# Reading a Minibinder Interface on a Bacterial DUF4160 Domain

The target is a DUF4160 domain-containing protein from bacteria.

Target sequence: MPTILRIGSFRFHFYSDEGKEPAHIHVATHDGECKFWLTPIQLANNINVKPHDIREIEILVFENSKLLIEKYYEYHPNNK

Starting binder: MSDDEKIDAVFEERDRVEREFRARNGYDEYTIYYDSDDPYVREYQARLRPIYEKLQRLFMRRMERKKAEELS

A model of the two together, with the target as the first chain:
């Protein structure tokens, strides 16, 4: 599972064995992991990531959404 | 009001909705599975959707403004 983007302690990545789902991104932190849908952007899951970190990650997802969507479909070409 | 101030205000609105949801539903402070069949989780997602849509529009405007500043 490749890391798509690393910003500070946040690691944006995909899992290789995902079923058909809308475009999304996983973000690993020191404390846990969260998942965001990308089309449209919305928090999908939060596993132990603190609210302050969620806010920072949300900003980064919005700022990088085009890249994240492009990389999602590059990695999952059959999920369009 | 600046784009950054507008964005902060919308995040504050999101934070209030989340605090109300967690207080009402007894979820773990930092762990939520938003794809749950729980009707309160589905209500929460529905309340958040327009907030995230507003954030998307504000971030797009901020990116366009930064491009315009490069030309000035």
């Amino acid at each position: 599972m490749p890391t798509i983007l690393r910003i500070g302690s946040f690691r944006f990545h995909f899992y290789s064995d995902e079923g058909k789902e809308p475009a999304h991104i996983h973000v690993a932190t020191h404390d846990g992991e969260c998942k965001f849908w990308l089309t449209p952007i919305q928090l999908a899951n939060n596993i132990n990531v603190k609210p302050h970190d969620i806010r920072e990650i949300e900003i980064l997802v919005f700022e990088n959404s085009k890249l994240l969507i492009e990389k999602y479909y590059e990695y999952h070409p059959n999920n369009k | 009001m600046s784009d950054d101030e507008k964005i902060d205000a919308v995040f504050e609105e999101r934070d209030r909705v989340e605090r109300e949801f967690r207080a009402r539903n007894g979820y773990d402070e930092y762990t939520i599975y938003y794809d749950s069949d729980d009707p309160y989780v589905r209500e929460y997602q529905a309340r958040l959707r327009p907030i995230y849509e507003k954030l998307q529009r504000l971030f797009m405007r901020r990116m366009e403004r930064k491009k315009a500043e490069e030309l000035s």

Every structure here is computed, and every verdict on binding is a prediction, not a laboratory measurement.

## Helix 1 and the tyrosine loop

The first design changed two residues on the binder's helix 1: phenylalanine 11 to glutamine and arginine 14 to asparagine. In the starting binder, the first working design, Phe11 packed on the target's Arg55, Glu58 and Ile59. Arg14 formed a salt bridge with the target's Glu58, despite lying close to the like-charged Arg55. The new design scored far below the working design in the prediction and was dropped. Gln11 kept packing on Arg55 and gained hydrogen bonds to Glu58 and the backbone of Arg55, while Asn14 kept only a hydrogen bond to Glu58. Polar contacts probably did not make up for the lost greasy packing and charge pairing.

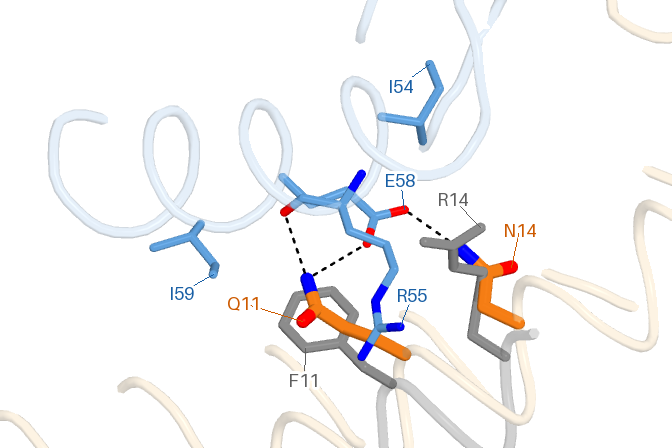
Phenylalanine 11 to glutamine and arginine 14 to asparagine, with the old side chains in gray, the new ones in orange and the target's Ile54, Arg55, Glu58 and Ile59 in blue. Throughout, dashed lines are the polar contacts of just the one model drawn; a bond that most other predictions lack is treated as absent in the text.

The next design carried tyrosine 30 to histidine, tyrosine 34 to phenylalanine and tyrosine 52 to glutamate. In the binder's loop, Tyr30 packed on the target's Asn48, Val49, Lys50 and Pro51, and its backbone bonded to Asn46 and Asn48. Tyr34 packed on Leu43, Ala44 and Asn45, with backbone bonds to the last two. On helix 2, Tyr52 packed on Ile41, Gln42, Glu58 and Phe62 and hydrogen-bonded to Glu58. Computed binding went down sharply, and the working design stayed. The model was too uncertain to read any new contacts, but Glu52 would probably have brought a negative charge towards the target's Glu58.

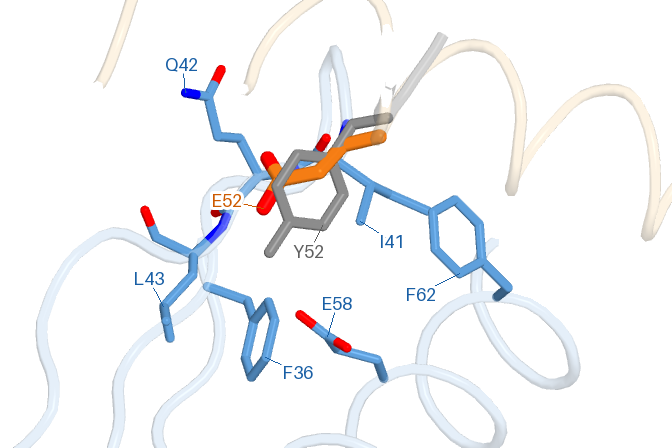
Tyrosine 52 to glutamate, laid onto the earlier design's pose, near the target's Phe36, Ile41, Gln42, Leu43, Glu58 and Phe62.

## Along helix 2

Three mutations came next: arginine 22 to serine, phenylalanine 59 to isoleucine and arginine 62 to leucine. Arg22 had only grazed the target's Asn46. Phe59 packed on the target's Ile59, Phe62 and Glu63, and Arg62 formed a salt bridge with Glu63. The design came out behind in the prediction, so nothing was carried forward. The binder's Ile59 still packed on the target's Ile59 and Phe62 but not on Glu63, and neither Ser22 nor Leu62 held a steady contact. Uncharged leucine cannot pair with Glu63, which may be part of the cost.

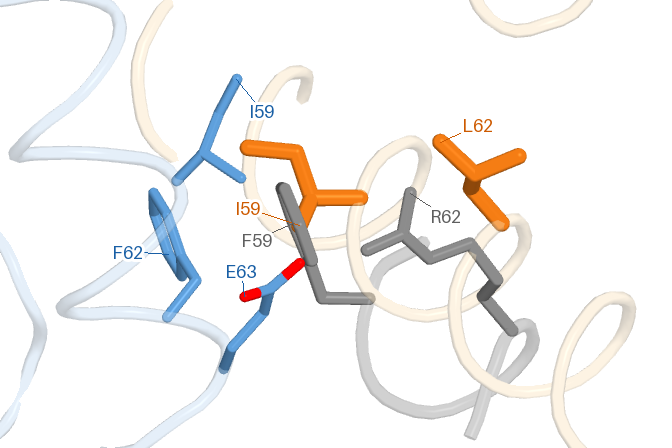
Phenylalanine 59 to isoleucine and arginine 62 to leucine, beside the target's Ile59, Phe62 and Glu63.

Another design combined glutamine 45 to isoleucine, glutamine 56 to glutamate and phenylalanine 59 to leucine. Gln45 had hydrogen-bonded to the target's Gln42 through both backbone and side chain, and Gln56 had packed on Phe62. In the prediction this design scored level with the working design and did not replace it. Ile45 only grazed Gln42, Glu56 stayed against Phe62, and Leu59 kept Ile59 and Phe62. The binder also shifted, with Tyr30 losing contacts and Tyr33 reaching the target's Trp37. Leucine is still greasy, which may explain why position 59 tolerated it here.

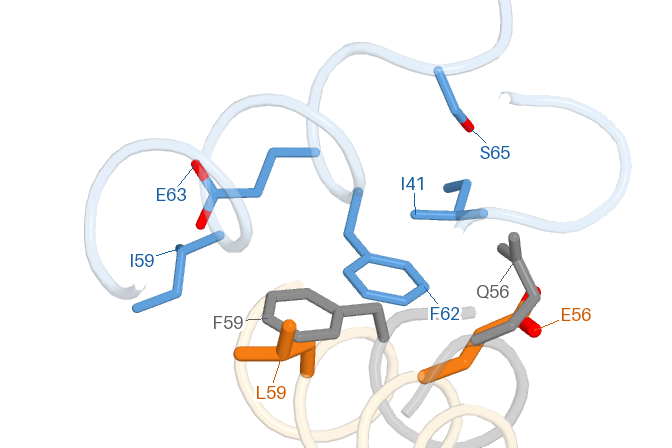
Phenylalanine 59 to leucine and glutamine 56 to glutamate, near the target's Ile41, Ile59, Phe62, Glu63 and Ser65.

Phenylalanine 11 to leucine was then joined by leucine 48 to glutamate and leucine 55 to lysine. Leu48 had just brushed the target's Gln42, while Leu55 packed on Phe62. The modelled interface deteriorated badly, and the working design was kept. No contacts could be read with confidence. One plausible reason is that Lys55 would have set a charge against the greasy ring of Phe62.

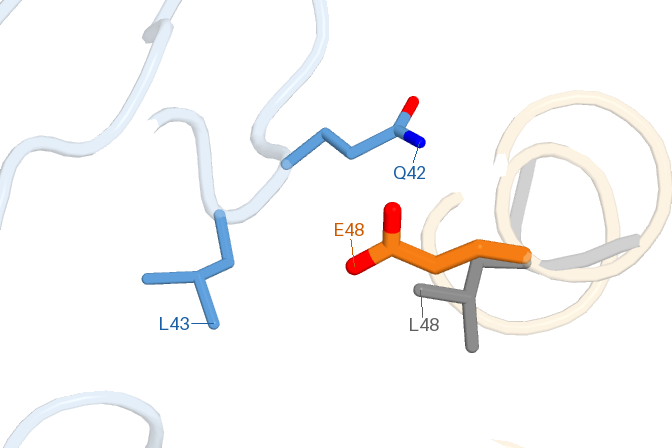
Leucine 48 to glutamate, laid onto the earlier design's pose, near the target's Gln42 and Leu43.

The following design made phenylalanine 11 to glutamate, glutamine 45 to tyrosine and leucine 55 to phenylalanine, changing the same contacts with Arg55, Glu58, Ile59, Gln42 and Phe62. It scored far below the working design in the prediction and went no further. Again the model gave no interface clear enough to interpret. Glu11 would probably have been repelled by the target's Glu58.

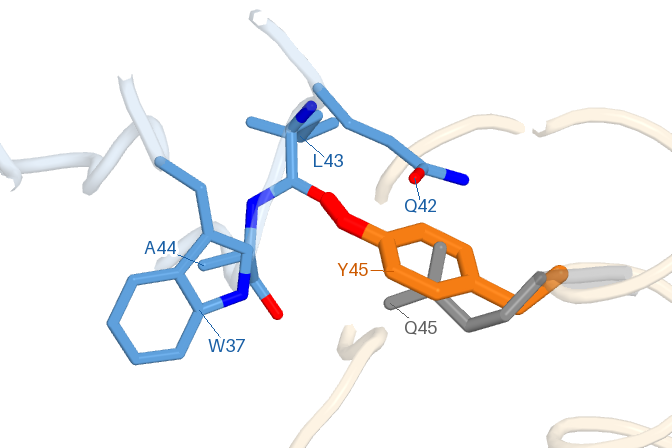
Glutamine 45 to tyrosine, near the target's Trp37, Gln42, Leu43 and Ala44.

## The loop and the charges around it

Aspartate 15 to glutamate, tyrosine 30 to proline and arginine 62 to serine were tried together. Asp15 had formed a salt bridge with the target's Arg55; Tyr30 and Arg62 had the contacts already described. Computed binding hardly moved, and the working design remained. Glu15 kept the salt bridge, as its like charge would allow, but Pro30 packed only on Asn48 and Ser62 touched nothing steadily. The contacts do not explain why those losses cost so little.

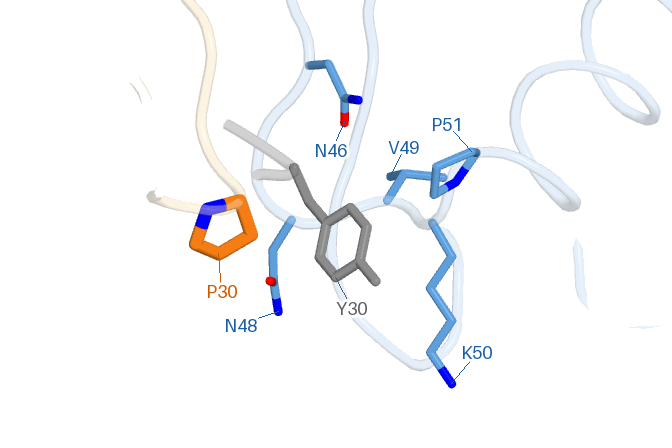
Tyrosine 30 to proline, near the target's Asn46, Asn48, Val49, Lys50 and Pro51.

Next came tyrosine 34 to histidine with glutamine 56 to glutamate, altering the loop's contacts with Leu43 to Asn45 and the packing on Phe62. The design came out behind in the prediction and was set aside. His34 barely met Ala44 and Asn45 and lost the backbone bonds. Glu56 still packed on Phe62, so the loss more likely lay at position 34, where histidine is smaller than tyrosine.

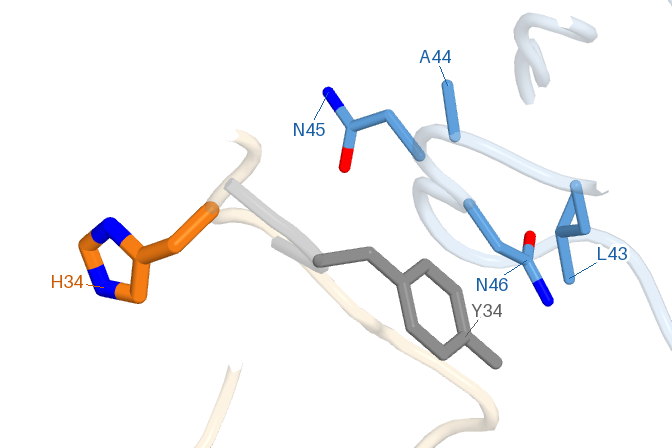
Tyrosine 34 to histidine, near the target's Leu43, Ala44, Asn45 and Asn46.

Phenylalanine 11 to tryptophan was paired with leucine 55 to isoleucine, both at greasy contacts between the helices and the target. The result scored below the working design in the prediction, which therefore stayed. Yet Trp11 covered Arg55, Glu58 and Ile59 and reached Phe62 too, while Ile55 held its place on Phe62. The binder's Arg62 lost its salt bridge with Glu63, but its Asp35 gained one with the target's Lys35. These contacts do not clearly explain the drop.

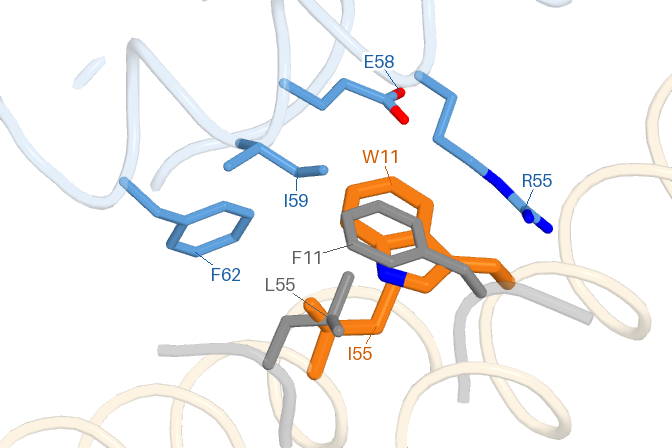
Phenylalanine 11 to tryptophan and leucine 55 to isoleucine, beside the target's Arg55, Glu58, Ile59 and Phe62.

Another trio was aspartate 15 to glutamate, threonine 31 to valine and phenylalanine 59 to tyrosine. Thr31 had packed on the target's Ile47 and hydrogen-bonded to the backbone of Asn48. The predicted outcome was far worse, and the working design held. Tyr59 kept all of Phe59's contacts, but Glu15 lost Arg55, Val31 only skimmed Ile47, and backbone bonds from Tyr30 and Ile32 to Asn46 disappeared. Valine has no hydroxyl to replace threonine's hydrogen bond, a likely part of the loss.

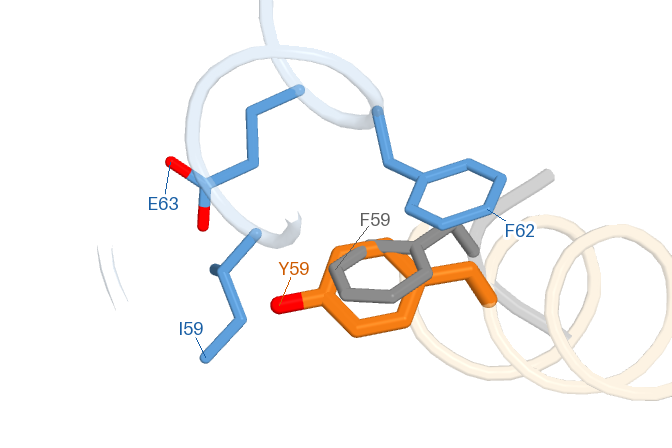
Phenylalanine 59 to tyrosine, beside the target's Ile59, Phe62 and Glu63.

## Helix 1, the short strand and helix 2

This design brought arginine 14 to lysine, arginine 24 to histidine and isoleucine 32 to alanine. Arg14 bridged to Glu58, Arg24 had no steady target contact, and Ile32 paired with Asn46 through its backbone. The design came out ahead in the prediction, and all three mutations were carried forward. Lys14 kept the salt bridge, as its positive charge would allow, and Ala32 kept the backbone bond. Some packing by Phe11, Tyr30 and Thr31 was lost, while Glu29 gained Pro51 and Gln56 gained Ile41. The contacts do not show which mutation helped.

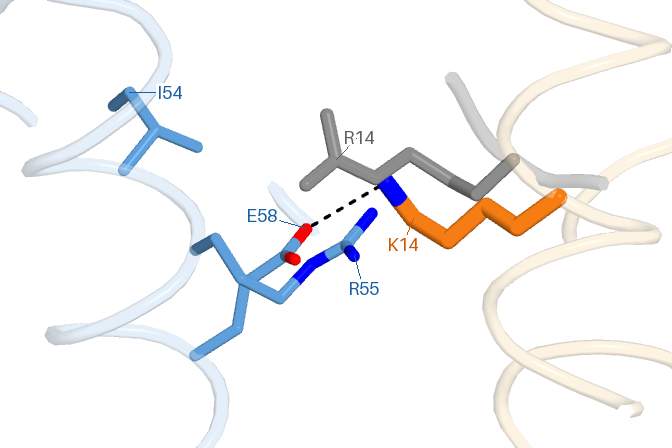
Arginine 14 to lysine, near the target's Ile54, Arg55 and Glu58.

Onto that new working design went tyrosine 27 to proline and glutamine 45 to valine. Tyr27 had no steady target contact; Gln45 hydrogen-bonded to Gln42. The modelled interface improved again, and both mutations were kept. Val45 merely grazed Gln42, but Tyr30 packed on Asn48 once more, and Thr31 recovered Ile47 and its bond to the backbone of Asn48. Those recovered contacts fit the gain, though neither mutation can be credited alone.

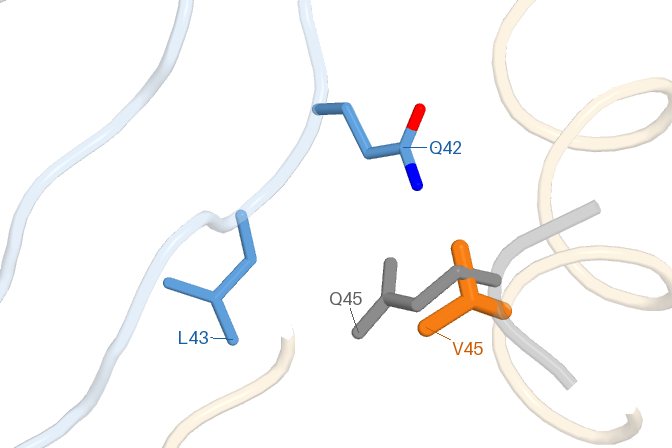
Glutamine 45 to valine, near the target's Gln42 and Leu43.

Phenylalanine 11 to valine and tyrosine 52 to phenylalanine followed. Phe11 now packed on Arg55 and Ile59, while Tyr52 packed on Ile41, Gln42 and Phe62 and hydrogen-bonded to Glu58 and the backbone of Leu43. Computed binding fell a long way, so the working design was unchanged. Val11 lost its target contacts; Phe52 still packed but made neither hydrogen bond. The binder shifted, and Tyr30 and Thr31 lost packing. Valine's smaller size and phenylalanine's missing hydroxyl probably both mattered.

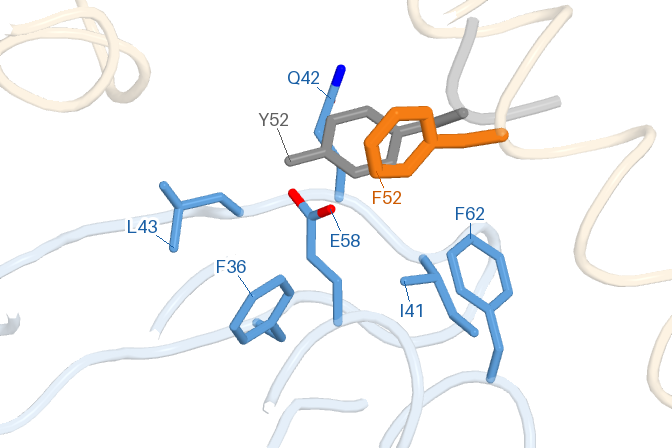
Tyrosine 52 to phenylalanine, near the target's Phe36, Ile41, Gln42, Leu43, Glu58 and Phe62.

Then phenylalanine 11 to methionine was combined with lysine 14 to proline, at the packing on Arg55 and Ile59 and the salt bridge with Glu58. The design scored far below the working design in the prediction and was not adopted. Met11 kept both packing partners, whereas Pro14 met Arg55 instead and lost the bridge. Proline has no charge to offer Glu58, a likely contributor.

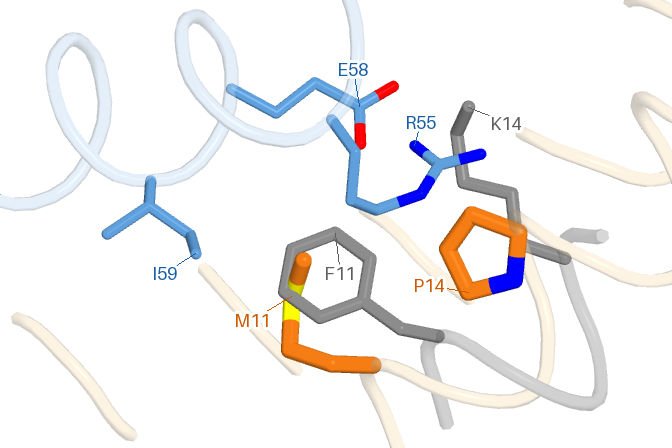
Phenylalanine 11 to methionine and lysine 14 to proline, near the target's Arg55, Glu58 and Ile59.

## Where the loop meets both helices

A further design held phenylalanine 11 to leucine, aspartate 15 to serine and tyrosine 30 to leucine. Asp15 bridged to Arg55, while Tyr30 packed on Asn48, Lys50 and Pro51 and bonded to Asn46 through its backbone. The prediction placed it behind the working design, which stayed. Leu11 kept only Arg55, Ser15 made a hydrogen bond there, and Leu30 lost the target. Thr31 and Ala32 lost their hydrogen bonds as well. Losing tyrosine's aromatic ring may have loosened the loop's hold.

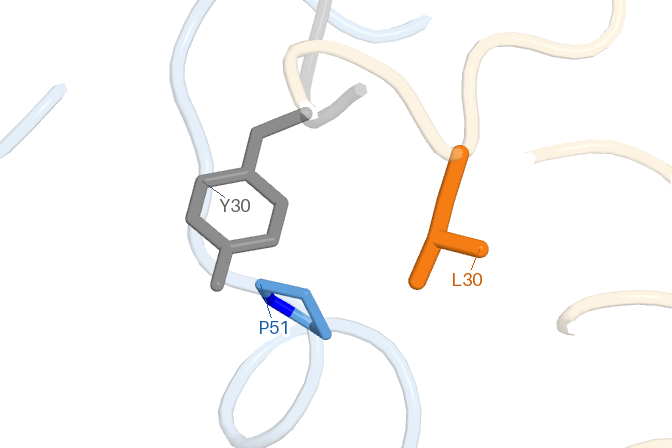
Tyrosine 30 to leucine, with the old binder laid onto the new pose, near the target's Pro51.

Lysine 14 to glutamate and valine 45 to isoleucine came next, at the bridge to Glu58 and the light touch on Gln42. The design scored below the working design in the prediction and was discarded. Glu14 bridged to Arg55 instead but lay near the like-charged Glu58, and Ile45 had no steady contact. Repulsion from Glu58 is a reasonable explanation.

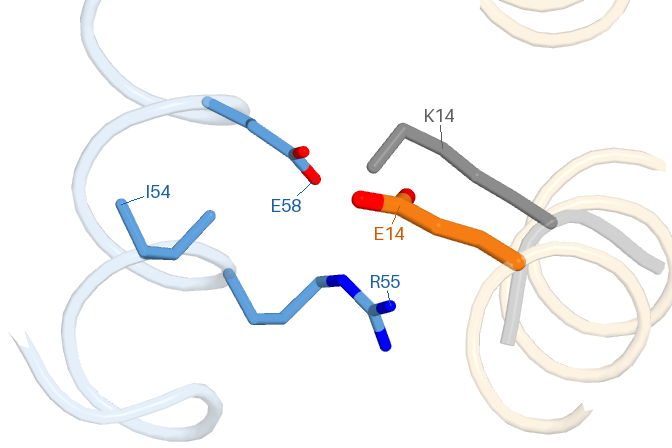
Lysine 14 to glutamate, near the target's Ile54, Arg55 and Glu58.

Lysine 14 to glutamate returned with tyrosine 30 to lysine and phenylalanine 59 to glutamate, touching the bridge, the loop and the packing on Ile59, Phe62 and Glu63. Computed binding dropped steeply, and the working design remained. No interface was clear enough to describe. Glu59 would probably have suited neither greasy Phe62 nor negative Glu63.

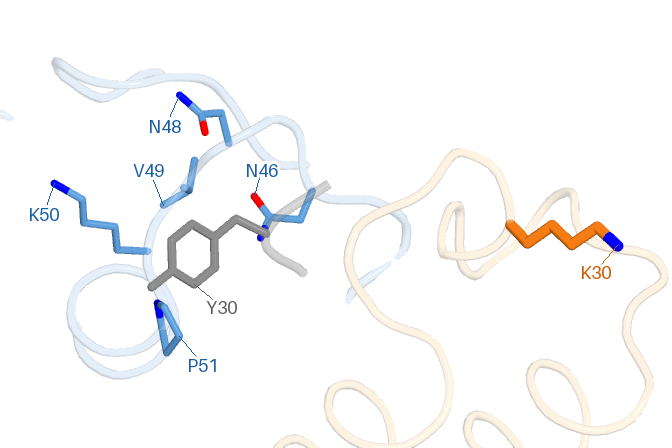
Tyrosine 30 to lysine, laid onto the earlier design's pose, near the target's Asn46, Asn48, Val49, Lys50 and Pro51.

Tyrosine 34 to tryptophan was tested with phenylalanine 59 to leucine. Tyr34 packed on Leu43, Ala44 and Asn45 and shared a backbone bond with Ala44. The design came out far behind in the prediction and was rejected. Trp34 moved to the target's Trp37, leaving its old partners, while Leu59 kept Ile59 and Phe62. The binder shifted and Tyr30 lost its packing. Tryptophan may simply be too large for tyrosine's place.

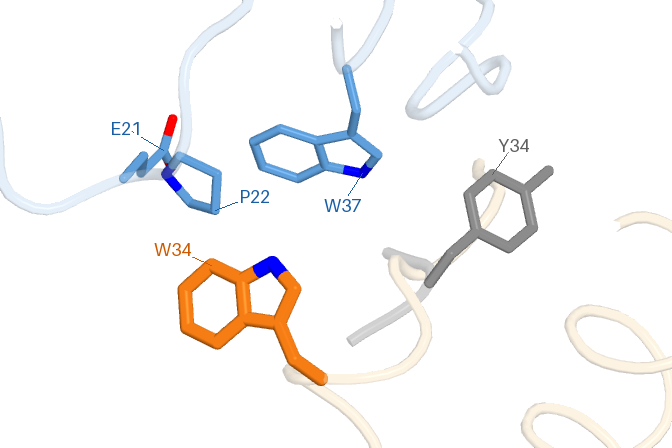
Tyrosine 34 to tryptophan, with the old binder laid onto the new pose, near the target's Glu21, Pro22 and Trp37.

Tyrosine 33 to serine accompanied phenylalanine 59 to tryptophan; Tyr33 had packed on the target's Asn45. The modelled interface deteriorated, and the working design was retained. Ser33 only grazed Ala44 and Asn45. Trp59 kept all three of Phe59's partners, but Arg62 lost its bridge to Glu63. Serine's small size probably accounts for the lost packing at Asn45.

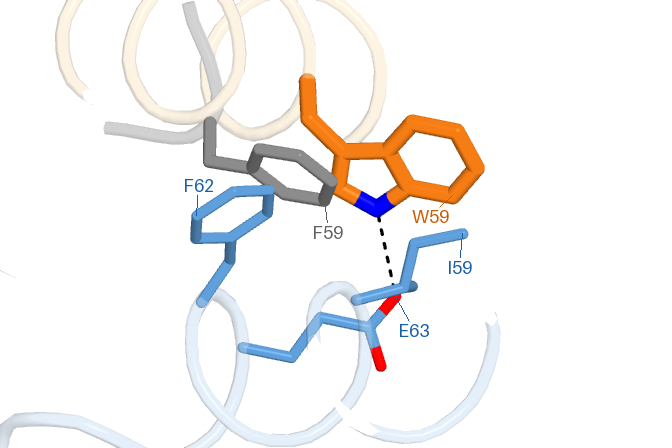
Phenylalanine 59 to tryptophan, beside the target's Ile59, Phe62 and Glu63.

The best design overall was therefore the one with Lys14, His24, Pro27, Ala32 and Val45, which scored far above the starting binder in the prediction.

Best design: MSDDEKIDAVFEEKDRVEREFRAHNGPDEYTAYYDSDDPYVREYVARLRPIYEKLQRLFMRRMERKKAEELS

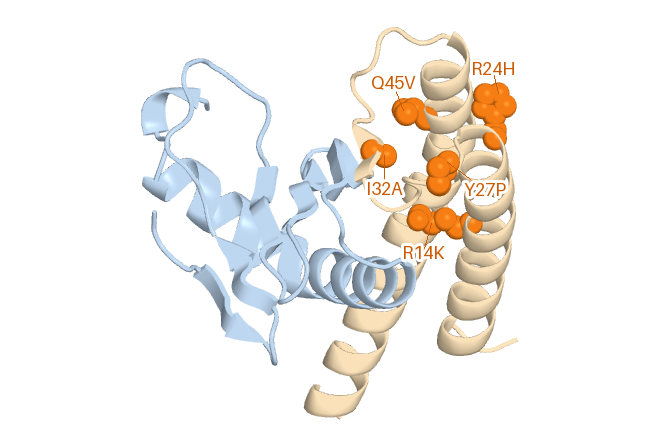
The whole complex, with the target in pale blue, the binder in pale orange and the side chains that differ from the start as orange spheres.

## What this target wants from a binder

Mutations always came in groups, so these lessons are what the predictions favor, not proven rules.

Helix 1 should offer a large aromatic at position 11 for Arg55 and Ile59: no replacement for phenylalanine came out ahead. Position 14 favors a positive charge facing Glu58, preferably lysine, and position 15 a negative one facing Arg55. Avoid glutamate at 14.

In the loop, tyrosine at 34 looks the safest choice against Leu43 to Asn45. Tyrosine at 30 is also favored, although proline once scored level. Threonine at 31 suits Ile47 and the backbone of Asn48, while position 32 holds Asn46 through its backbone and accepts a small alanine.

On helix 2, Ile59 and Phe62 call for greasy side chains: leucine at 55 and phenylalanine at 59, where leucine scored level once but not when paired with tryptophan 34. Tyrosine at 52 adds hydrogen bonds to its packing. Position 45 needs no hydrogen bond to Gln42, since valine was part of an improvement. Arginine at 62 can pair with Glu63, but its value is uncertain, because serine there was once tolerated. Above all, avoid placing negative charge near Glu58 and Glu63, or any charge against Phe62 at position 55.